User: The target is the flavodoxin-like domain-containing protein of Entamoeba invadens IP1, and the binder is a nanobody, numbered sequentially.

Target: MSFDDIKQIEQVDFDSTTNQKALIIYYSRNGHSEKIANDLHAAIPSDIVQIQEKDGMNRSSYTNYFTSFSESYLGYDYSSYLKTDNLANIAKYAALVFVGPVWCWDLCAPLKNACKEVLKTVKPTQHVFVALSLGGAGDKGSFEVLKQMFNGKAIVHDDYLSCVESAYASGALKEKFDSFVKRVLKAVEKW

Starting binder: QVQLVESGGGSVQPGESLRLSCQASGRIFVHLMMAWYRQAPGKQRELVARILFDGSTKYGDSAWGRFTISRDNTRNTVYLQMTSLNVEDTAVYYCNGIYADEDDPDRFYKYWGRGTQVTVSS

The two are predicted to dock like this:
């Protein structure tokens, strides 16, 4: 390691203005929600964490039909598979941005379980924003599930980003995307 | 697109039996649930019975012990065997199915049949 490398490392540790005020928390099975989360991360000064499930939870295409239906319609609970270590220390952020798919007309269970974990430490002064990836329908109901979970626990913004997959991929949602980004930036500006 | 067609309805006397059938046709998706609902005049549509992808069943209170749901997976057909029918069973019976898209596992569809009339009268 050269002398210049050592000084470069030391400088990275000094700047408290590099502490991010937004946290993006996302779940993605097939990459659509990950794309949205990464695009938001590029547009918003933020930290980003991926919601992950332990080995043994099968979210393959063939299996997830049955598993996600069982979670939404039958009340099956696979929350014990949630990895929680990267969901700690969320109280320091002004804004939490949840990103995930709609499954079976419902908020996908990995994201729902992550929200339950976040609720253990969230503060009422924190802002909550939601972006949803969907093939067709179910975004409003999915948002309402999340909003109800955070009722009285945080400042939930009603103007969630609804990303029908084809419309997002084509660029048709650029104005909605930019507007969503501005609302997040405004919330962290006042922190 | 799945089409659901009910058959087997009709008029019977109290105490008699009927067997309803619902055949799914068209583009075949991954089936998750098949169900029978009914709606009597002036009442809300109510669950009679449902059968899931794993074969498990559930019955509405009015059907328990008298009705049996079953599925023939090779024909994509669900049956409702109704016994000990009474006047309160008079209704239009609807087949309902929930399916997932084989090519897009995050996409789900719900279909209804047009219904079949069951009339129980002396």

Expert: All structures and binding outcomes here are computed by a model, not measured.

User: What happens with L to V at position 52, F to Y at 53 and Y to G at 109?

Expert: Together they are predicted to strengthen binding, making this the parent, the design that further substitutions build on. In CDR2, V52 still touches target F69 and L74, while Y53 keeps the packing against target F66 and F69 and adds a hydrogen bond to S70. Position 109 in CDR3 only grazes target W105 either way. Binder M33 also gains contact with target F69.

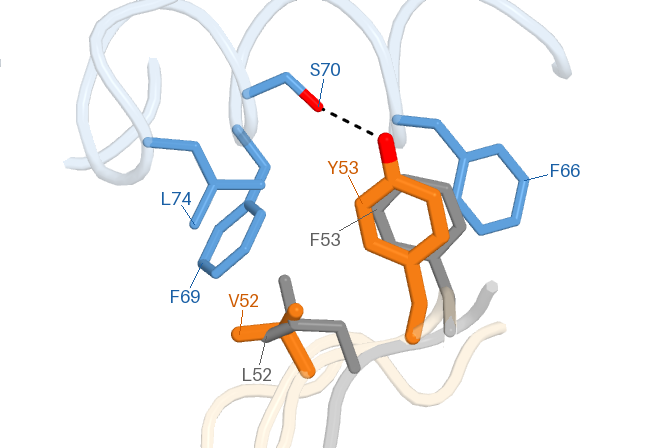
Binder F53Y and L52V near target F66, F69, S70 and L74, with old side chains gray, new ones orange and target residues blue. The close-ups each come from a single predicted structure, whose polar contacts are dashed; the discussion ignores those that don't recur across predictions.

User: What about reversing just one, V to L at position 52?

Expert: That is expected to hurt. Leucine touches the same target F69 and L74, but binder M33 loses its contact with F69. The shorter valine may let its neighbors settle closer, so it stays.

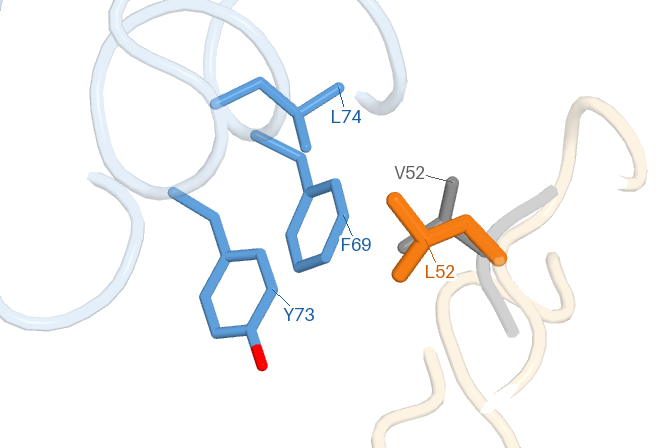
Binder V52L beside target F69, Y73 and L74.

User: And L to V at position 32, V to L at 52 and E to L at 102?

Expert: Predicted binding weakens sharply, and no reliable pose emerges. In the parent, CDR1's L32 rests against target F66 and F69, and CDR3's E102 makes a backbone hydrogen bond to target Y65. Shortening L32 may compound the cost of leucine at 52.

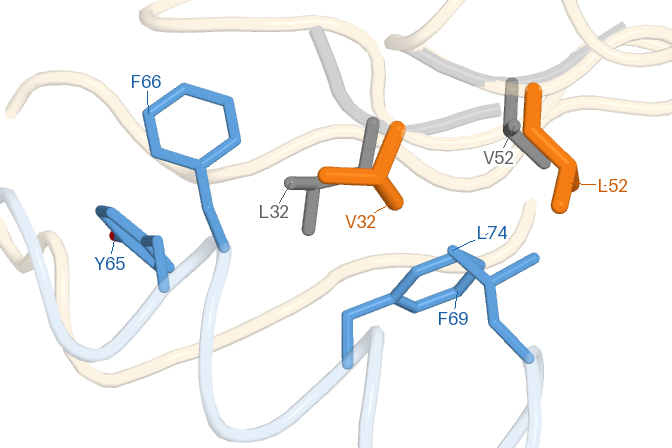
Binder L32V and V52L with target Y65, F66, F69 and L74.

User: How does I to E at position 98 fare?

Expert: It is expected to hurt badly, leaving the complex uncertain. CDR3's I98 sits against target F69, Y73 and W105, and burying a charge among those aromatic rings is probably costly.

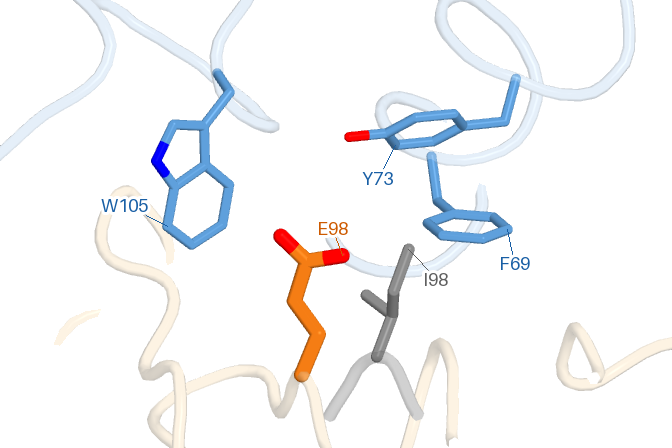
Binder I98E among target F69, Y73 and W105.

User: What does Y to V at position 53 do?

Expert: It is predicted to weaken binding greatly, with no dependable pose. Valine is hydrophobic, but probably too short to replace tyrosine's ring against target F66 and F69, and it has no hydroxyl to offer target S70.

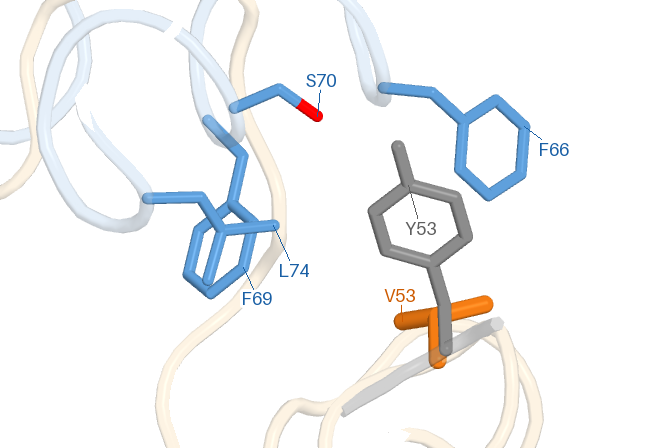
Binder Y53V overlaid on the parent's pose, with target F66, F69, S70 and L74.

User: Suppose a step combines E to I at position 102, D to M at 106 and F to L at 108.

Expert: Predicted binding is about unchanged, so the parent stays. Binder I102 loses the backbone bond to target Y65. M106 gives up a salt bridge to target R29 and hydrogen bonds to N30 and W103, but gains contact with S61 and a backbone bond to Y65. Binder L108 keeps phenylalanine's partners, target Y65, C104 and W105. The gains may offset the losses.

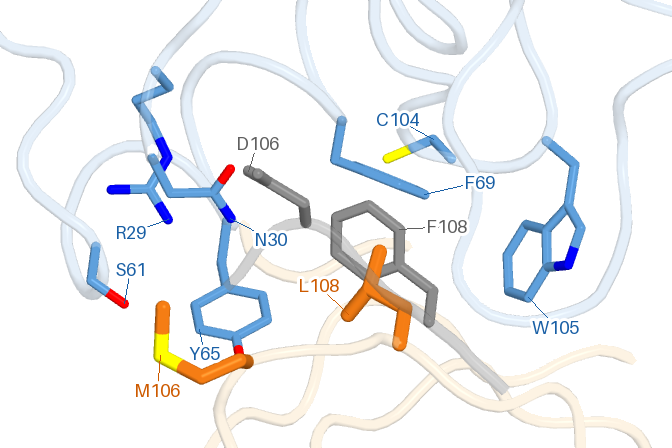
Binder F108L and D106M with target R29, N30, S61, Y65, F69, C104 and W105.

User: What about Y to I at position 53, D to Y at 104 and P to M at 105?

Expert: This set is expected to hurt severely and yields no trustworthy pose. In the parent's CDR3, D104 makes a backbone bond to target Y65, and P105 lies against target R29, S61 and Y65. Losing the ring at binder position 53 could be enough, as with valine, but the other two may contribute.

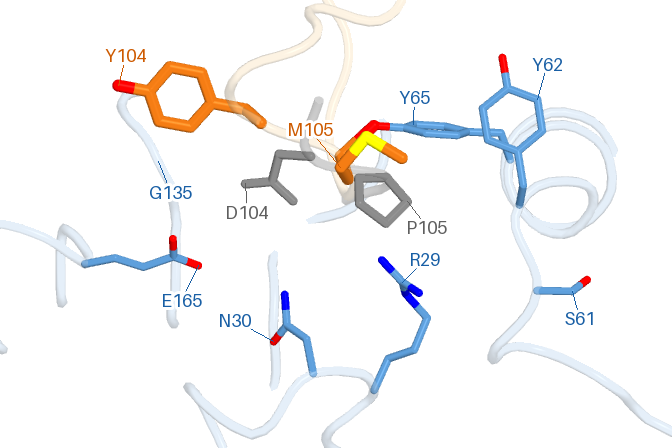
Binder P105M and D104Y near target R29, N30, S61, Y65 and E165.

User: And V to L at position 52, D to Y at 104 and K to R at 110?

Expert: A large weakening of binding is predicted, with the binder's placement unresolved. Tyrosine removes the negative charge that binder D104 holds near target E165, which might seem useful, but adds bulk. Arginine alters the CDR3 side chain lying against target W105. Leucine at 52 is already unfavorable, though its share here is unclear.

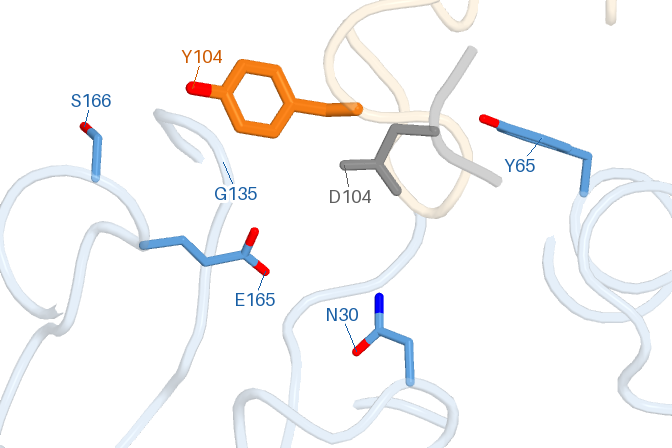
Binder D104Y near target N30, Y65, G135, E165 and S166.

User: What comes of H to N at position 31, E to D at 102 and R to I at 107?

Expert: These are expected to make little difference, and the parent is kept. Binder position 31 loses only a marginal contact with target F66. Binder D102 preserves the backbone bond to target Y65, and I107 touches target G135 as arginine does. Those contacts seem to depend little on the side chain.

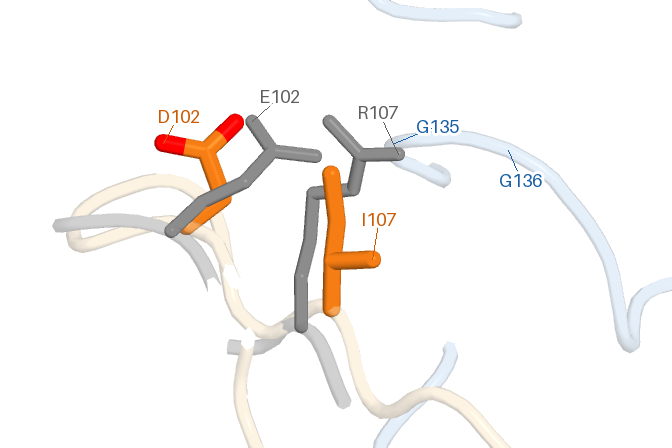
Binder R107I and E102D with target G135 and G136.

User: How about I to V at position 98, A to N at 100 and D to T at 104?

Expert: They are predicted to weaken binding drastically, and no convincing pose remains. Valine may underfill the space binder I98 occupies by target F69, Y73 and W105, while asparagine may crowd target Y65, which binder A100 touches. Neither effect can be separated from the substitution at 104.

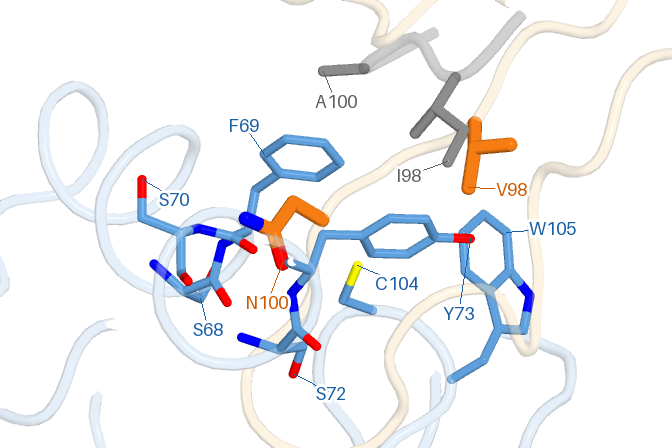
Binder A100N and I98V overlaid on the parent's pose, near target F69, Y73 and W105.

User: What about L to F at position 32, I to L at 98 and D to N at 104?

Expert: The combination is expected to hurt greatly, leaving the pose in doubt. Binder positions 32 and 98, which both contact target F69 in the parent, remain hydrophobic but change shape. That hints at a need for precise fit, although binder position 104 also loses its charge.

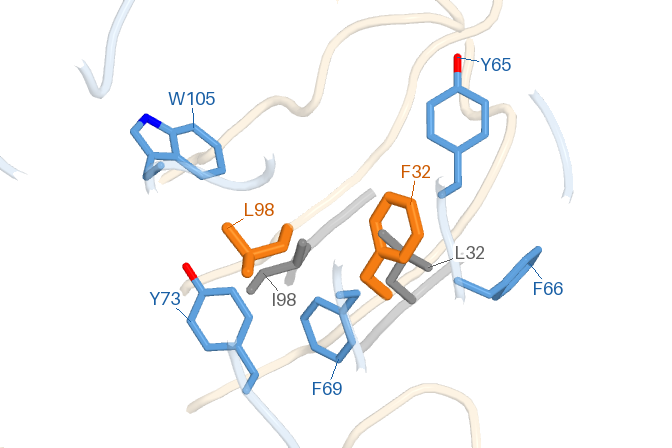
Binder L32F and I98L with target Y65, F66, F69, Y73 and W105.

User: And Y to F at position 53, A to M at 100 and G to D at 109?

Expert: Binding is predicted to weaken. Binder F53 keeps target F66 and F69 and adds L74, but loses the hydrogen bond to S70. Binder M100 reaches target F66 as well as Y65, while D109 has no steady partner. The added packing does not rescue the set, and the missing hydroxyl is one plausible cause.

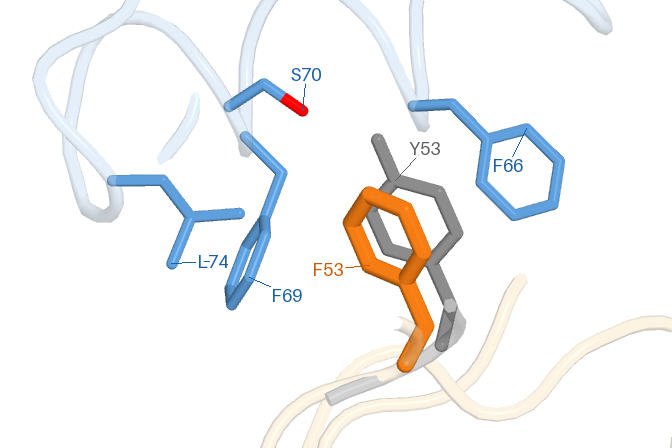
Binder Y53F with target F66, F69, S70 and L74.

User: What happens with D to Y at position 104, R to D at 107 and K to R at 110?

Expert: This step is expected to hurt. Binder D107 adds contact with target L134 and a hydrogen bond to the G135 backbone, but binder Y104 loses the backbone bond to target Y65. Although R110 still touches target W105, binder I98 and F108 both lose it, which may outweigh the gains.

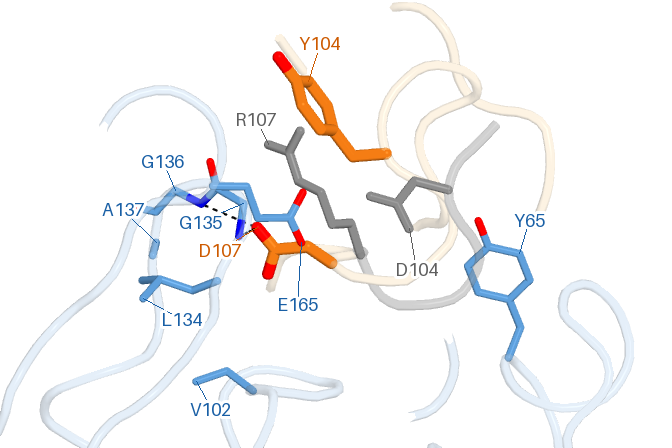
Binder R107D and D104Y near target Y65, L134, G135 and E165.

User: What does A to G at position 100 do?

Expert: It is expected to help, and becomes the parent. Binder A100 packs against target Y65, whereas glycine only brushes it, so the contacts do not explain the gain. Glycine may give CDR3 room or flexibility to settle around that ring.

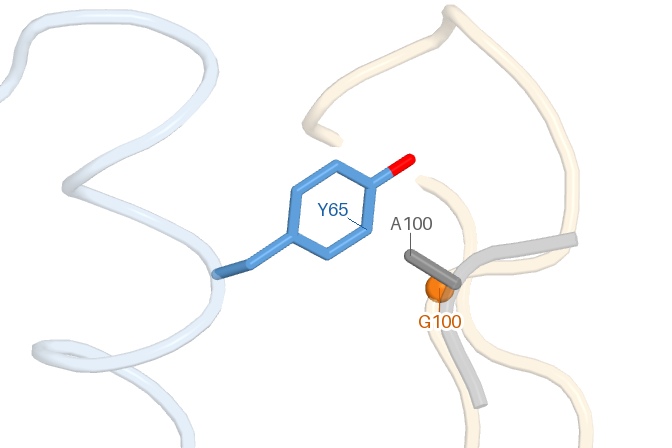
Binder A100G beside target Y65.

User: How do L to T at position 32, R to K at 107 and G to M at 109 fare?

Expert: They are predicted to weaken binding substantially. Binder L32 spans target Y65, F66 and F69, but the smaller, polar threonine reaches only F69. Binder K107 loses arginine's backbone bond to target Y65, and M109, like glycine, scarcely meets target W105. The reduced aromatic coverage is a likely contributor.

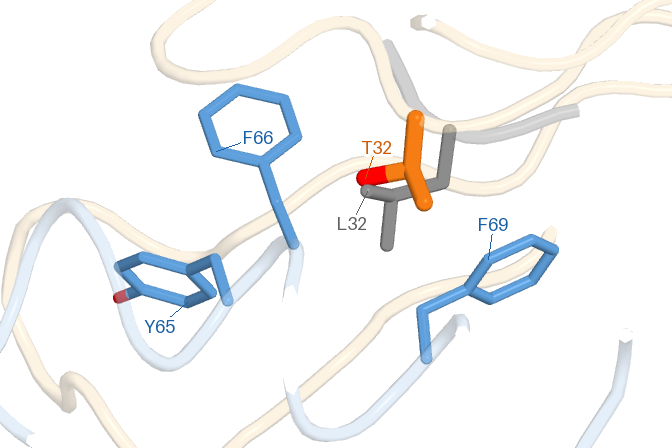
Binder L32T with target Y65, F66 and F69.

User: And L to S at position 32, D to E at 54 and P to G at 105?

Expert: These are expected to hurt heavily, with no credible pose. Serine probably cannot cover the target rings that binder L32 does, and glycine may loosen the loop where binder P105 meets target R29 and S61. CDR2's D54 only skims target L74 and Y76, making it a less obvious cause.

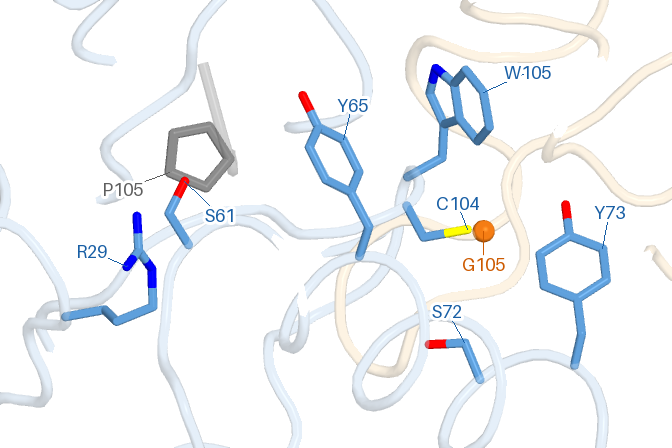
Binder P105G overlaid on the parent's pose, with target R29, S61 and Y65.

User: What about V to I at position 30, D to E at 101 and P to L at 105?

Expert: Stronger binding is predicted, and this becomes the parent. CDR1's I30 keeps valine's contacts with target Y62, Y65 and F66, while binder E101 and L105 touch the target only lightly. Binder D104 trades its backbone bond to target Y65 for bonds to R29, N30 and S61, and no longer sits near the like-charged E165. Removing proline may allow that rearrangement, but no substitution is tested alone.

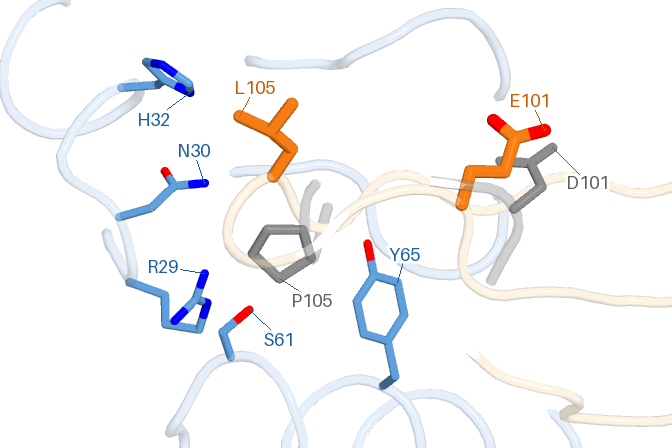
Binder P105L and D101E with target R29, N30, H32, S61 and Y65.

User: What does Y to E at position 53 do?

Expert: It is predicted to weaken binding sharply, so tyrosine stays. Glutamate hydrogen-bonds to target Y62 and touches F66, but loses F69 and S70. Binder D104 also loses its backbone bonds to target R29, N30 and S61, suggesting that the ring helps position the whole binder.

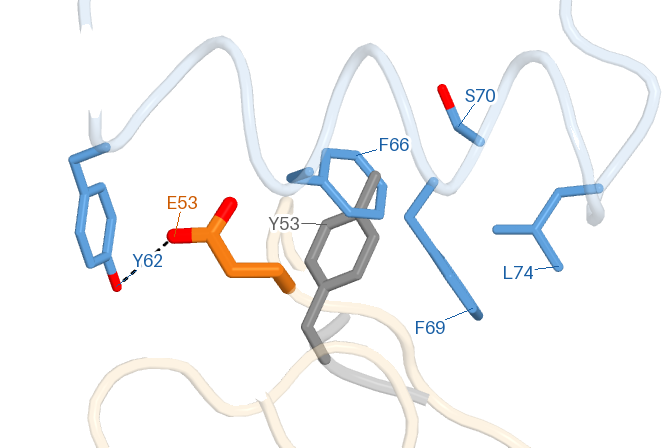
Binder Y53E with target Y62, F66, F69, S70 and L74.

User: Which design comes out best, and what does this target want?

Expert: The best carries V to I at position 30, L to V at 52, F to Y at 53, A to G at 100, D to E at 101, P to L at 105 and Y to G at 109. It is predicted to bind far more strongly than the start, with a confidently modelled interface.

Final binder: QVQLVESGGGSVQPGESLRLSCQASGRIFIHLMMAWYRQAPGKQRELVARIVYDGSTKYGDSAWGRFTISRDNTRNTVYLQMTSLNVEDTAVYYCNGIYGEEDDLDRFGKYWGRGTQVTVSS

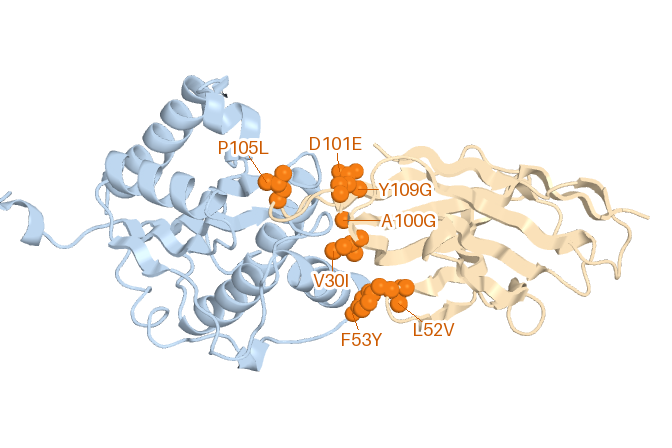
The final complex, with the target pale blue, the binder pale orange and side chains that differ from the start as orange spheres.

The predictions favor well-fitted hydrophobic cover for the target's helical Y65, F66, F69 and Y73 and its loop residue W105. Binder I30, L32, V52, Y53, I98 and F108 supply much of it. Single substitutions support valine over leucine at 52, tyrosine over valine or glutamate at 53, isoleucine over glutamate at 98 and glycine over alanine at 100. Leucine also looks preferable at 32, though it is only ever replaced in combinations.

At the polar edge, binder D104 and D106 form modelled salt bridges with target R29, and binder R107 pairs with target E165. This region seems more forgiving, since some combinations altering binder positions 102, 106, 107 and 108 leave predicted binding about level. Above all, the predictions argue against removing the ring at binder position 53, placing charge against the target's aromatic patch, or shrinking or reshaping binder L32 and I98.